Student: The target is the energy transducer TonB from Hymenobacter.

Its sequence is: MRPHFTGGDAALISYMTKNMHYPDGARQLKVTGKVYIRFILSAAGRITDASVVRGPGGGLNEEALRLVWLMPPWQPGYQRGQAVRVVCTMPIEFQL

The starting minibinder is: MKKKKFYIIVIDLKNPDGEPKYVFYAIDLENGIVYPVEEVKPDLSEEEIIKKMDELLEKYRKR

Backbone model:
Amino acid sequence: MRPHFTGGDAALISYMTKNMHYPDGARQLKVTGKVYIRFILSAAGRITDASVVRGPGGGLNEEALRLVWLMPPWQPGYQRGQAVRVVCTMPIEFQL
Amino acid sequence: MKKKKFYIIVIDLKNPDGEPKYVFYAIDLENGIVYPVEEVKPDLSEEEIIKKMDELLEKYRKR
Repeated sequence: MRPHFTGGDAALISYMTKNMHYPDGARQLKVTGKVYIRFILSAAGRITDASVVRGPGGGLNEEALRLVWLMPPWQPGYQRGQAVRVVCTMPIEFQL
Repeated sequence: MKKKKFYIIVIDLKNPDGEPKYVFYAIDLENGIVYPVEEVKPDLSEEEIIKKMDELLEKYRKR
């Protein structure tokens, strides 16, 4: 069983839409692209680690990292009926 | 053309019945459609994982 954002994938969309800020500097310079964030969800569904694997920079990497760290707890992943620690990688896309 | 967003869930745990595996999910968050996932060897580097994510993203955005 994979972990799920609390409220499901639709809630993840709502979270991103409501909380994403396009940095002013990136907007002025028209920096766009995907930030790939690697993060760890604990057995309790809490983010315990988050880092940028790759991103376009210009402030977007920092904003994507902020979005991940502010997430509410997820529904944890399960393996054989036990909640487990899971490593996740997710693209966060910025477009003008 | 519709933009499709997806994310990757990687499970890196040994299974008594088999090898750990990376599982890729392609989720169309705009239409509520979840596309089939791939299960791959747990030996991919971060770059290989990102390359795979980009390949899957392109594949599902063309649908």

Tutor: All structures and binding changes here are computational predictions, not measurements.

Student: What does L29->Y do to the binder?

Tutor: Predicted affinity is essentially unchanged. This loop position rests against the target's I13 as either leucine or tyrosine, so the ring seems to add little, although binder V34 now meets target D9. The starting design remains the current lead.

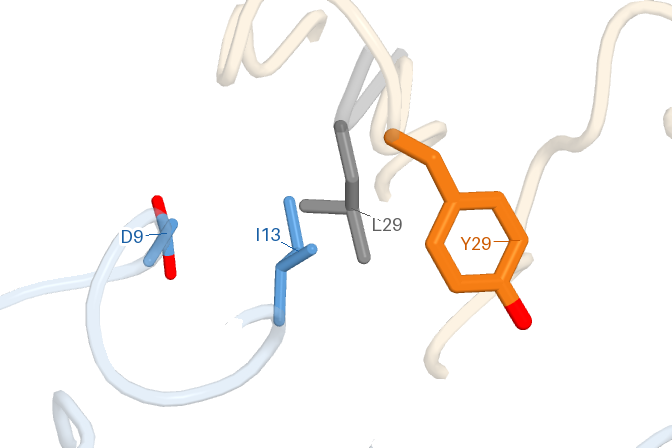
L29->Y beside target D9 and I13, with the old side chain in gray, the new one in orange and target residues in blue. Only one of the repeated predictions is pictured each time, with dashes for its possible hydrogen bonds; the discussion ignores those that don't recur across predictions.

Student: What about L13->V + N15->T + I50->F?

Tutor: Predicted affinity falls. In the current lead, binder L13 and N15 only graze the target around Q79, while I50, on the helix, nestles against target Y36, V53 and R54. Phenylalanine may crowd that patch, but the mutant has no reliable pose to show it.

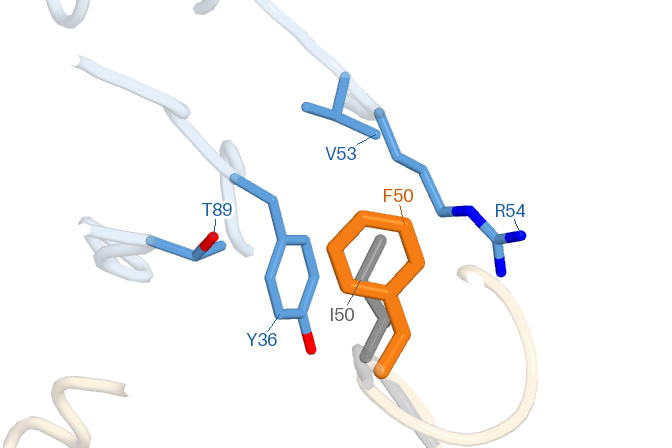
I50->F with target Y36, V53, R54 and T89.

Student: How does Y7->I + V34->T fare?

Tutor: It is predicted to boost binding and becomes the current lead. On the binder's third strand, valine hardly reaches target D9, whereas threonine hydrogen bonds to both D9 and R2, suggesting that a hydroxyl suits this charged spot. On the first strand, isoleucine gives up most of tyrosine's packing against target M90 and P91. Binder D17 also gains a salt bridge to target R80. This mutant alone cannot divide the credit.

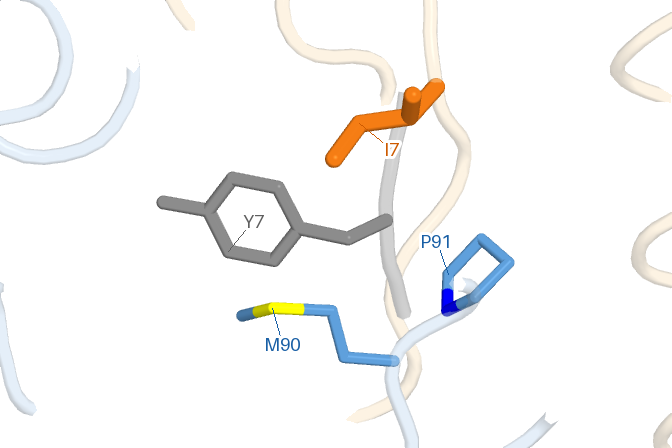
Y7->I near target M90 and P91, with the old binder overlaid on the new pose.

Student: And I11->T + L57->I?

Tutor: Predicted affinity holds level, so neither is kept. Binder residue 11, on the first strand, trades target R2 and P3 for V86, while isoleucine on the helix sits closer to target K34. Salt bridges to target K34 and R80 disappear, perhaps offsetting the new contacts.

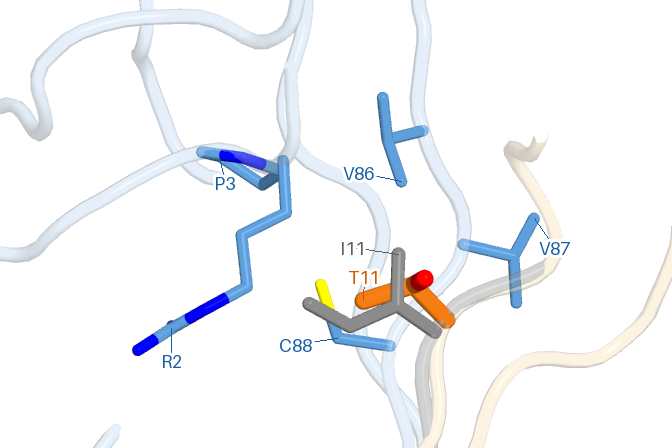
I11->T among target R2, P3, V86, V87 and C88.

Student: What happens with I8->Q alone?

Tutor: Predicted affinity is lower. Binder I8, on the first strand, only brushes target P91, and the mutant cannot be placed with confidence. So slight a contact does not explain the loss.

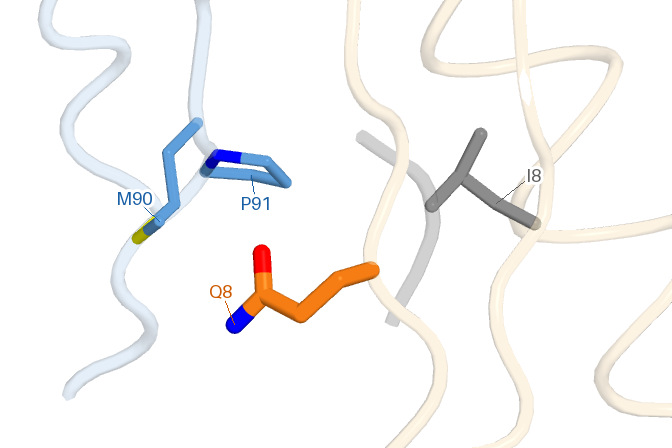
I8->Q near target M90 and P91.

Student: What about I7->F + P16->V + T34->F?

Tutor: This mutant is predicted to diminish binding. Binder I7 and P16 have little contact to lose, but phenylalanine at 34 cannot make threonine's hydrogen bonds to target R2 and D9. That is a plausible cause, though the pose is uncertain and the substitutions come together.

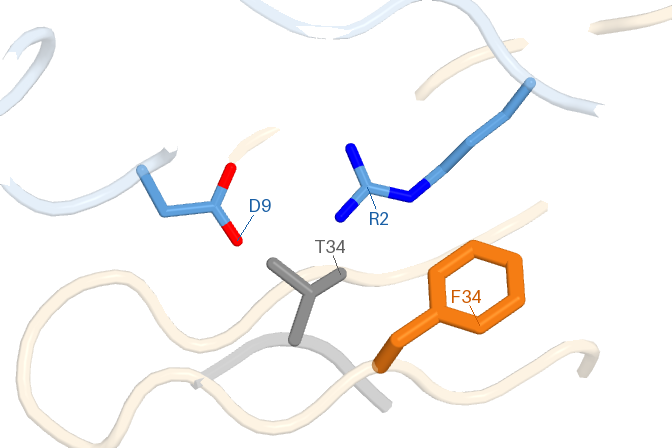
T34->F beside target R2 and D9.

Student: How does Y25->Q + G32->M turn out?

Tutor: Predicted affinity falls. On the binder's second strand, glutamine replaces tyrosine's packing against target R2 with a hydrogen bond. Methionine on the third strand reaches target D9 and A10. However, binder T34 loses its hold on R2 and the salt bridge to target R80 goes, which the new contacts apparently fail to repay.

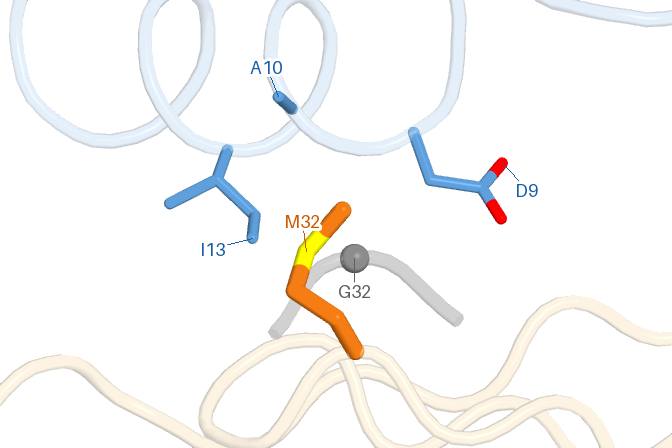
G32->M with target D9, A10 and I13.

Student: And I11->Y + T34->R + M53->N?

Tutor: Predicted affinity is far lower, and no dependable pose emerges. In the current lead, binder I11 lies against target R2 and P3, and M53 on the helix covers target Y36, T89 and P91. Asparagine could weaken that packing, and arginine at 34 would put a positive charge near target R2. No single substitution can be blamed.

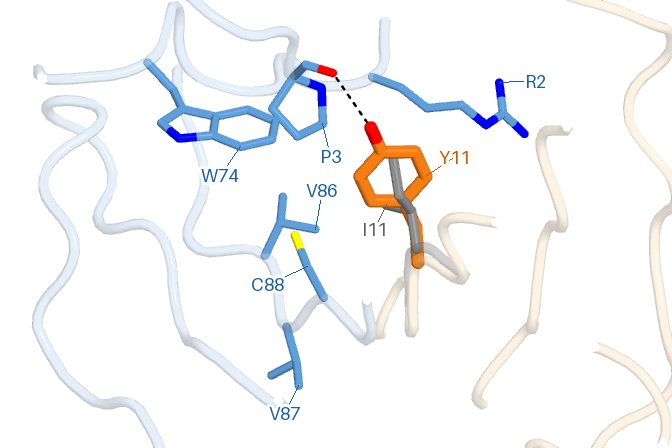
I11->Y among target R2, P3, W74, V86, V87 and C88.

Student: What does the reversal T34->V do?

Tutor: It is predicted to diminish binding, so threonine stays. Valine is similar in size but lacks the hydroxyl that bonds to target R2 and D9, and it keeps no stable contact. Binder D54 also loses its salt bridge to target K34. This isolates threonine as a contributor to the earlier gain.

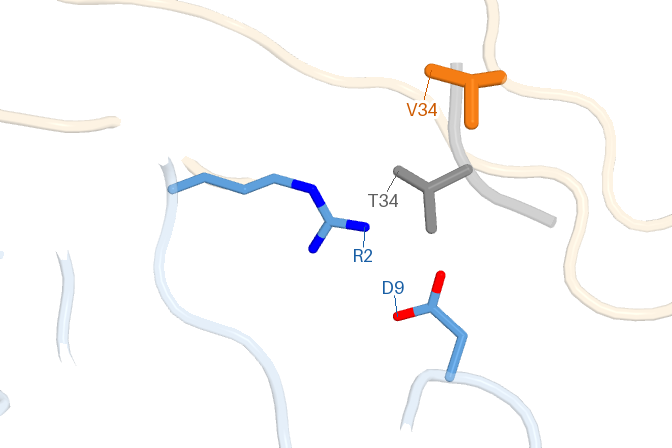
T34->V beside target R2 and D9.

Student: What about I8->V + I9->G?

Tutor: Predicted affinity falls. Valine fits more closely against target P91, but glycine removes the side chain lying on target M90 and only skims T89. Glycine also tends to destabilize strands, so lost packing and a looser first strand may outweigh the contacts gained nearby.

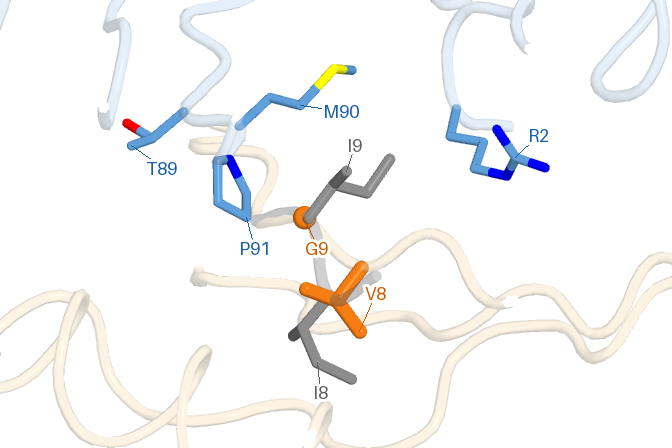
I8->V + I9->G with target R2, T89, M90 and P91.

Student: How about G32->W + T34->R + E46->Q?

Tutor: The mutant has lower predicted affinity and no trustworthy pose. Arginine again replaces the threonine bonded to target R2 and D9, while tryptophan adds bulk where glycine scarcely meets D9. Either could hurt, as could altering binder E46, which leans on target V53 from the helix.

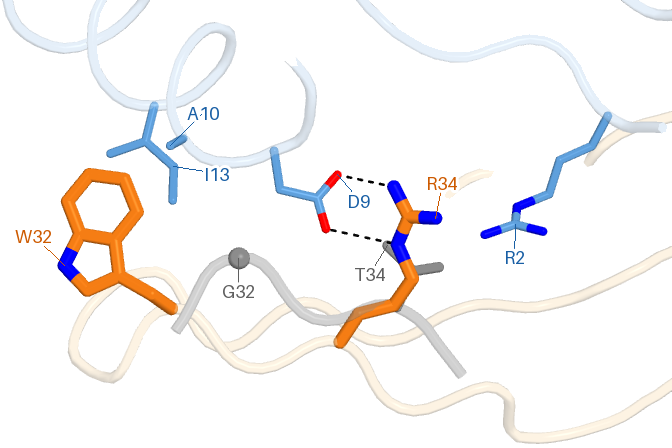
G32->W + T34->R near target R2, D9, A10 and I13.

Student: And K14->V + I27->K + D54->S?

Tutor: Predicted affinity falls sharply. In the current lead, binder D54 forms a salt bridge with target K34 and a hydrogen bond to Y36. Binder I27 rests on target D9, and binder K14 has a backbone hydrogen bond with target Q79. Short, neutral serine cannot keep the salt bridge, but with the mutant's pose unresolved, that is only one possible cause.

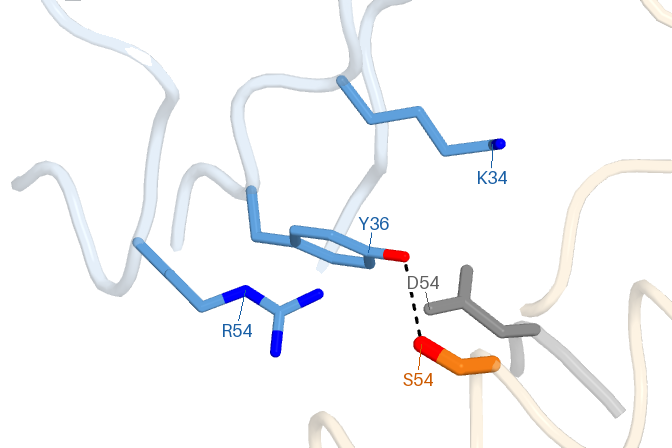
D54->S with target K34, Y36 and R54.

Student: What does I50->S + D54->E do?

Tutor: It is predicted to diminish binding. Serine offers little of the nonpolar surface that binder I50 presents to target Y36, V53 and R54. Glutamate keeps the charge, but its extra length may misalign it with target K34 and Y36. Both are inferences, since the mutant has no convincing placement.

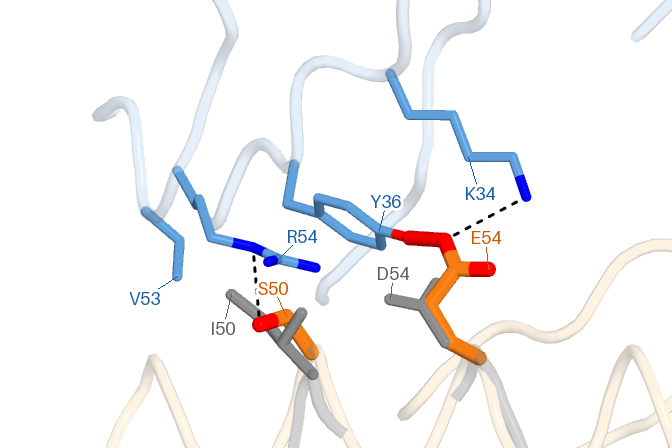
I50->S + D54->E beside target K34, Y36, V53 and R54.

Student: What about D12->L + P16->H + L29->Y?

Tutor: Predicted affinity rises, making this the current lead. Binder residue 12 keeps its backbone pairing and packing with target V87, a nonpolar neighbor that plausibly prefers leucine to aspartate. Nearby, binder I11 gains target C88 and binder L13 gains target R2, though binder T34 lets go of R2. Histidine makes no lasting contact, and tyrosine, neutral on its own earlier, still meets target I13. Leucine is a likely contributor, but is not isolated.

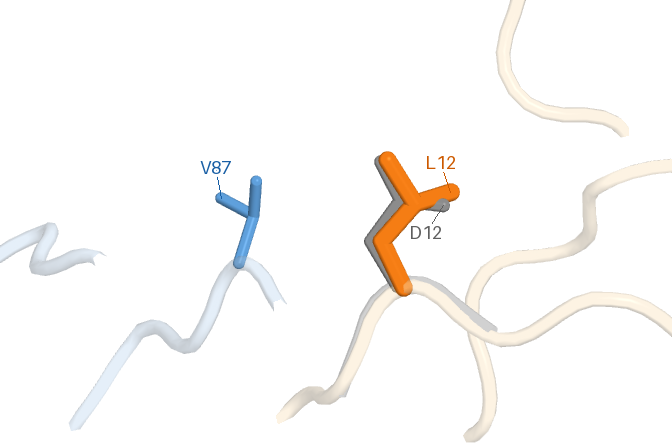
D12->L beside target V87.

Student: And I27->V?

Tutor: Predicted affinity hardly moves, and isoleucine stays. Both side chains reach target D9 from the second strand, so the extra carbon seems to matter little.

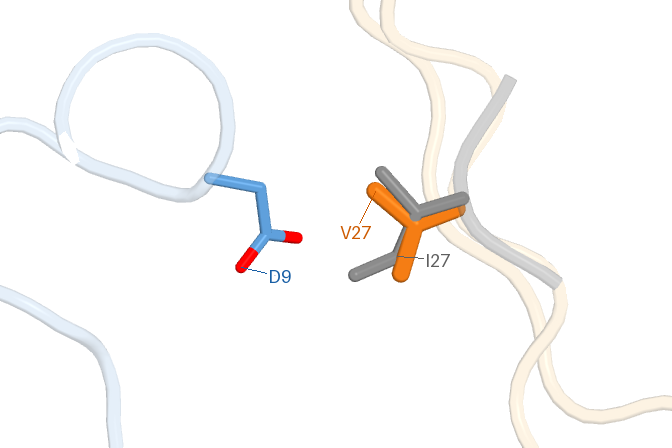
I27->V beside target D9.

Student: How does I11->F fare?

Tutor: Predicted affinity is higher, and this mutant takes over as the current lead. Phenylalanine keeps isoleucine's contacts with target R2, P3 and C88 and extends to W74 and V86. Binder L13 also reaches V86. The gain belongs to this substitution, probably because the ring fills a largely nonpolar pocket more completely.

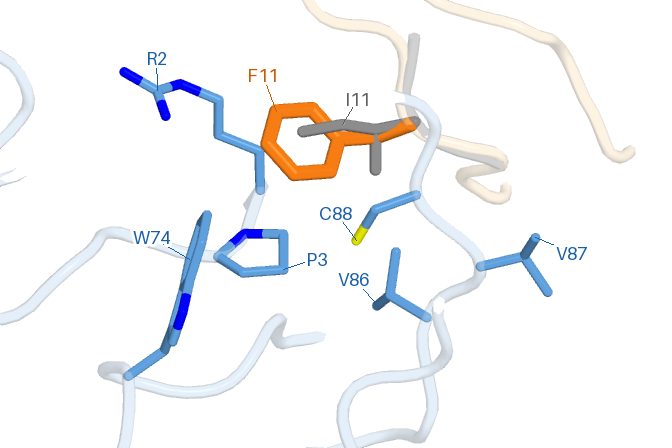
I11->F among target R2, P3, W74, V86, V87 and C88.

Student: What about I7->L + F11->Y + Y29->M?

Tutor: There is no clear change in predicted affinity, so the current lead stands. Tyrosine occupies the same pocket and adds a hydrogen bond to target R2. Binder residue 7 shifts from target I13 to P91, while methionine maintains the loop's contact with I13. The pocket appears to accept either ring, though opposing effects could be cancelling.

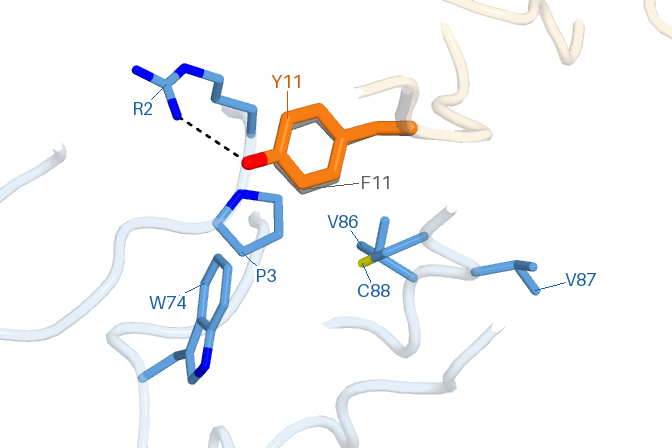
F11->Y among target R2, P3, W74, V86, V87 and C88.

Student: And K14->F + I27->E?

Tutor: Predicted affinity falls. Binder residue 14 lies against target Q79 either way. Glutamate gains a salt bridge to target R2, but also sits near the negatively charged target D9, and binder T34 loses its hydrogen bond there. Repulsion may outweigh the new attraction, though phenylalanine could share the blame.

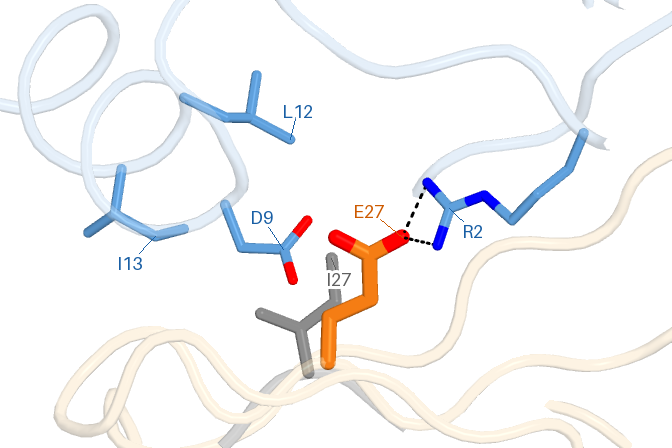
I27->E with target R2, D9, L12 and I13.

Student: What does I8->Q + V10->T + P36->E do?

Tutor: It is predicted to boost binding and becomes the current lead. Glutamine settles against target P91, threonine preserves the backbone pairing with target T89, and glutamate on the third strand just grazes target R2. Binder I7 gains target L12 and M16, and binder I9 gains target W74, while binder T34 leaves target D9. Closer nonpolar packing may explain the gain. Since I8->Q alone lowers predicted affinity in an earlier lead, its effect either depends on context or is outweighed here.

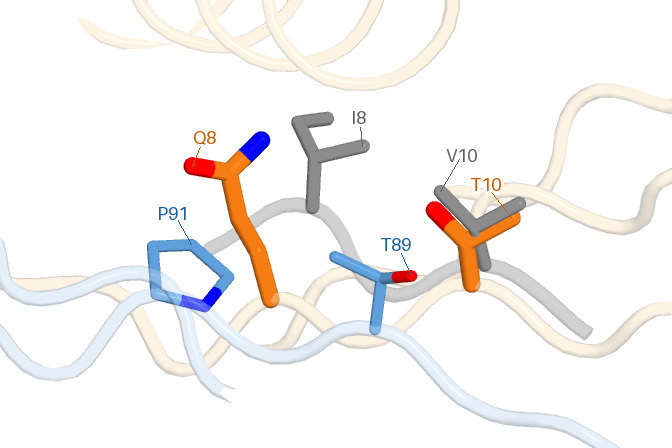
I8->Q + V10->T beside target T89 and P91.

Student: Which design comes out best overall?

Tutor: That last mutant, whose predicted affinity is far higher than the start's and whose interface is confidently modelled. It carries Y7->I + I8->Q + V10->T + I11->F + D12->L + P16->H + L29->Y + V34->T + P36->E.

Its sequence is: MKKKKFIQITFLLKNHDGEPKYVFYAIDYENGITYEVEEVKPDLSEEEIIKKMDELLEKYRKR

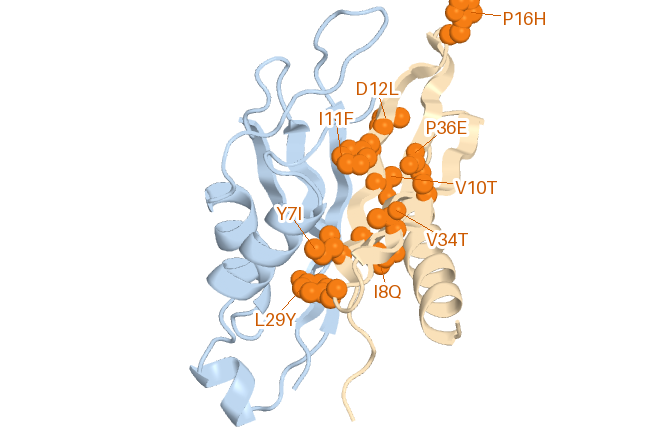
The final complex, with the target in pale blue, the binder in pale orange and side chains that differ from the start as orange spheres.

Student: So what does this target want from a binder?

Tutor: The predictions favor a first strand that pairs its backbone with target T89 and V87 through binder positions 10 and 12, supported by nonpolar side chains. Isoleucine at 7 meets target L12, I13 and M16, and isoleucine at 9 meets target F39, W74, C88 and M90. An aromatic ring at 11 fills the pocket between target P3, W74 and V86.

On the binder's helix, they favor keeping nonpolar I50 and M53 over target Y36, R54, T89 and P91, with aspartate at 54 facing target K34 and Y36, although that evidence comes from combined substitutions. Near target R2 and D9, uncharged residues fare best: tyrosine at 25, isoleucine or valine at 27, and threonine at 34, whose hydrogen bonds appear to help early on but are absent from the final design.

The predictions argue against glycine at binder position 9, an acid at 27, bulky residues at 34, and small, neutral polar replacements at 50, 53 and 54.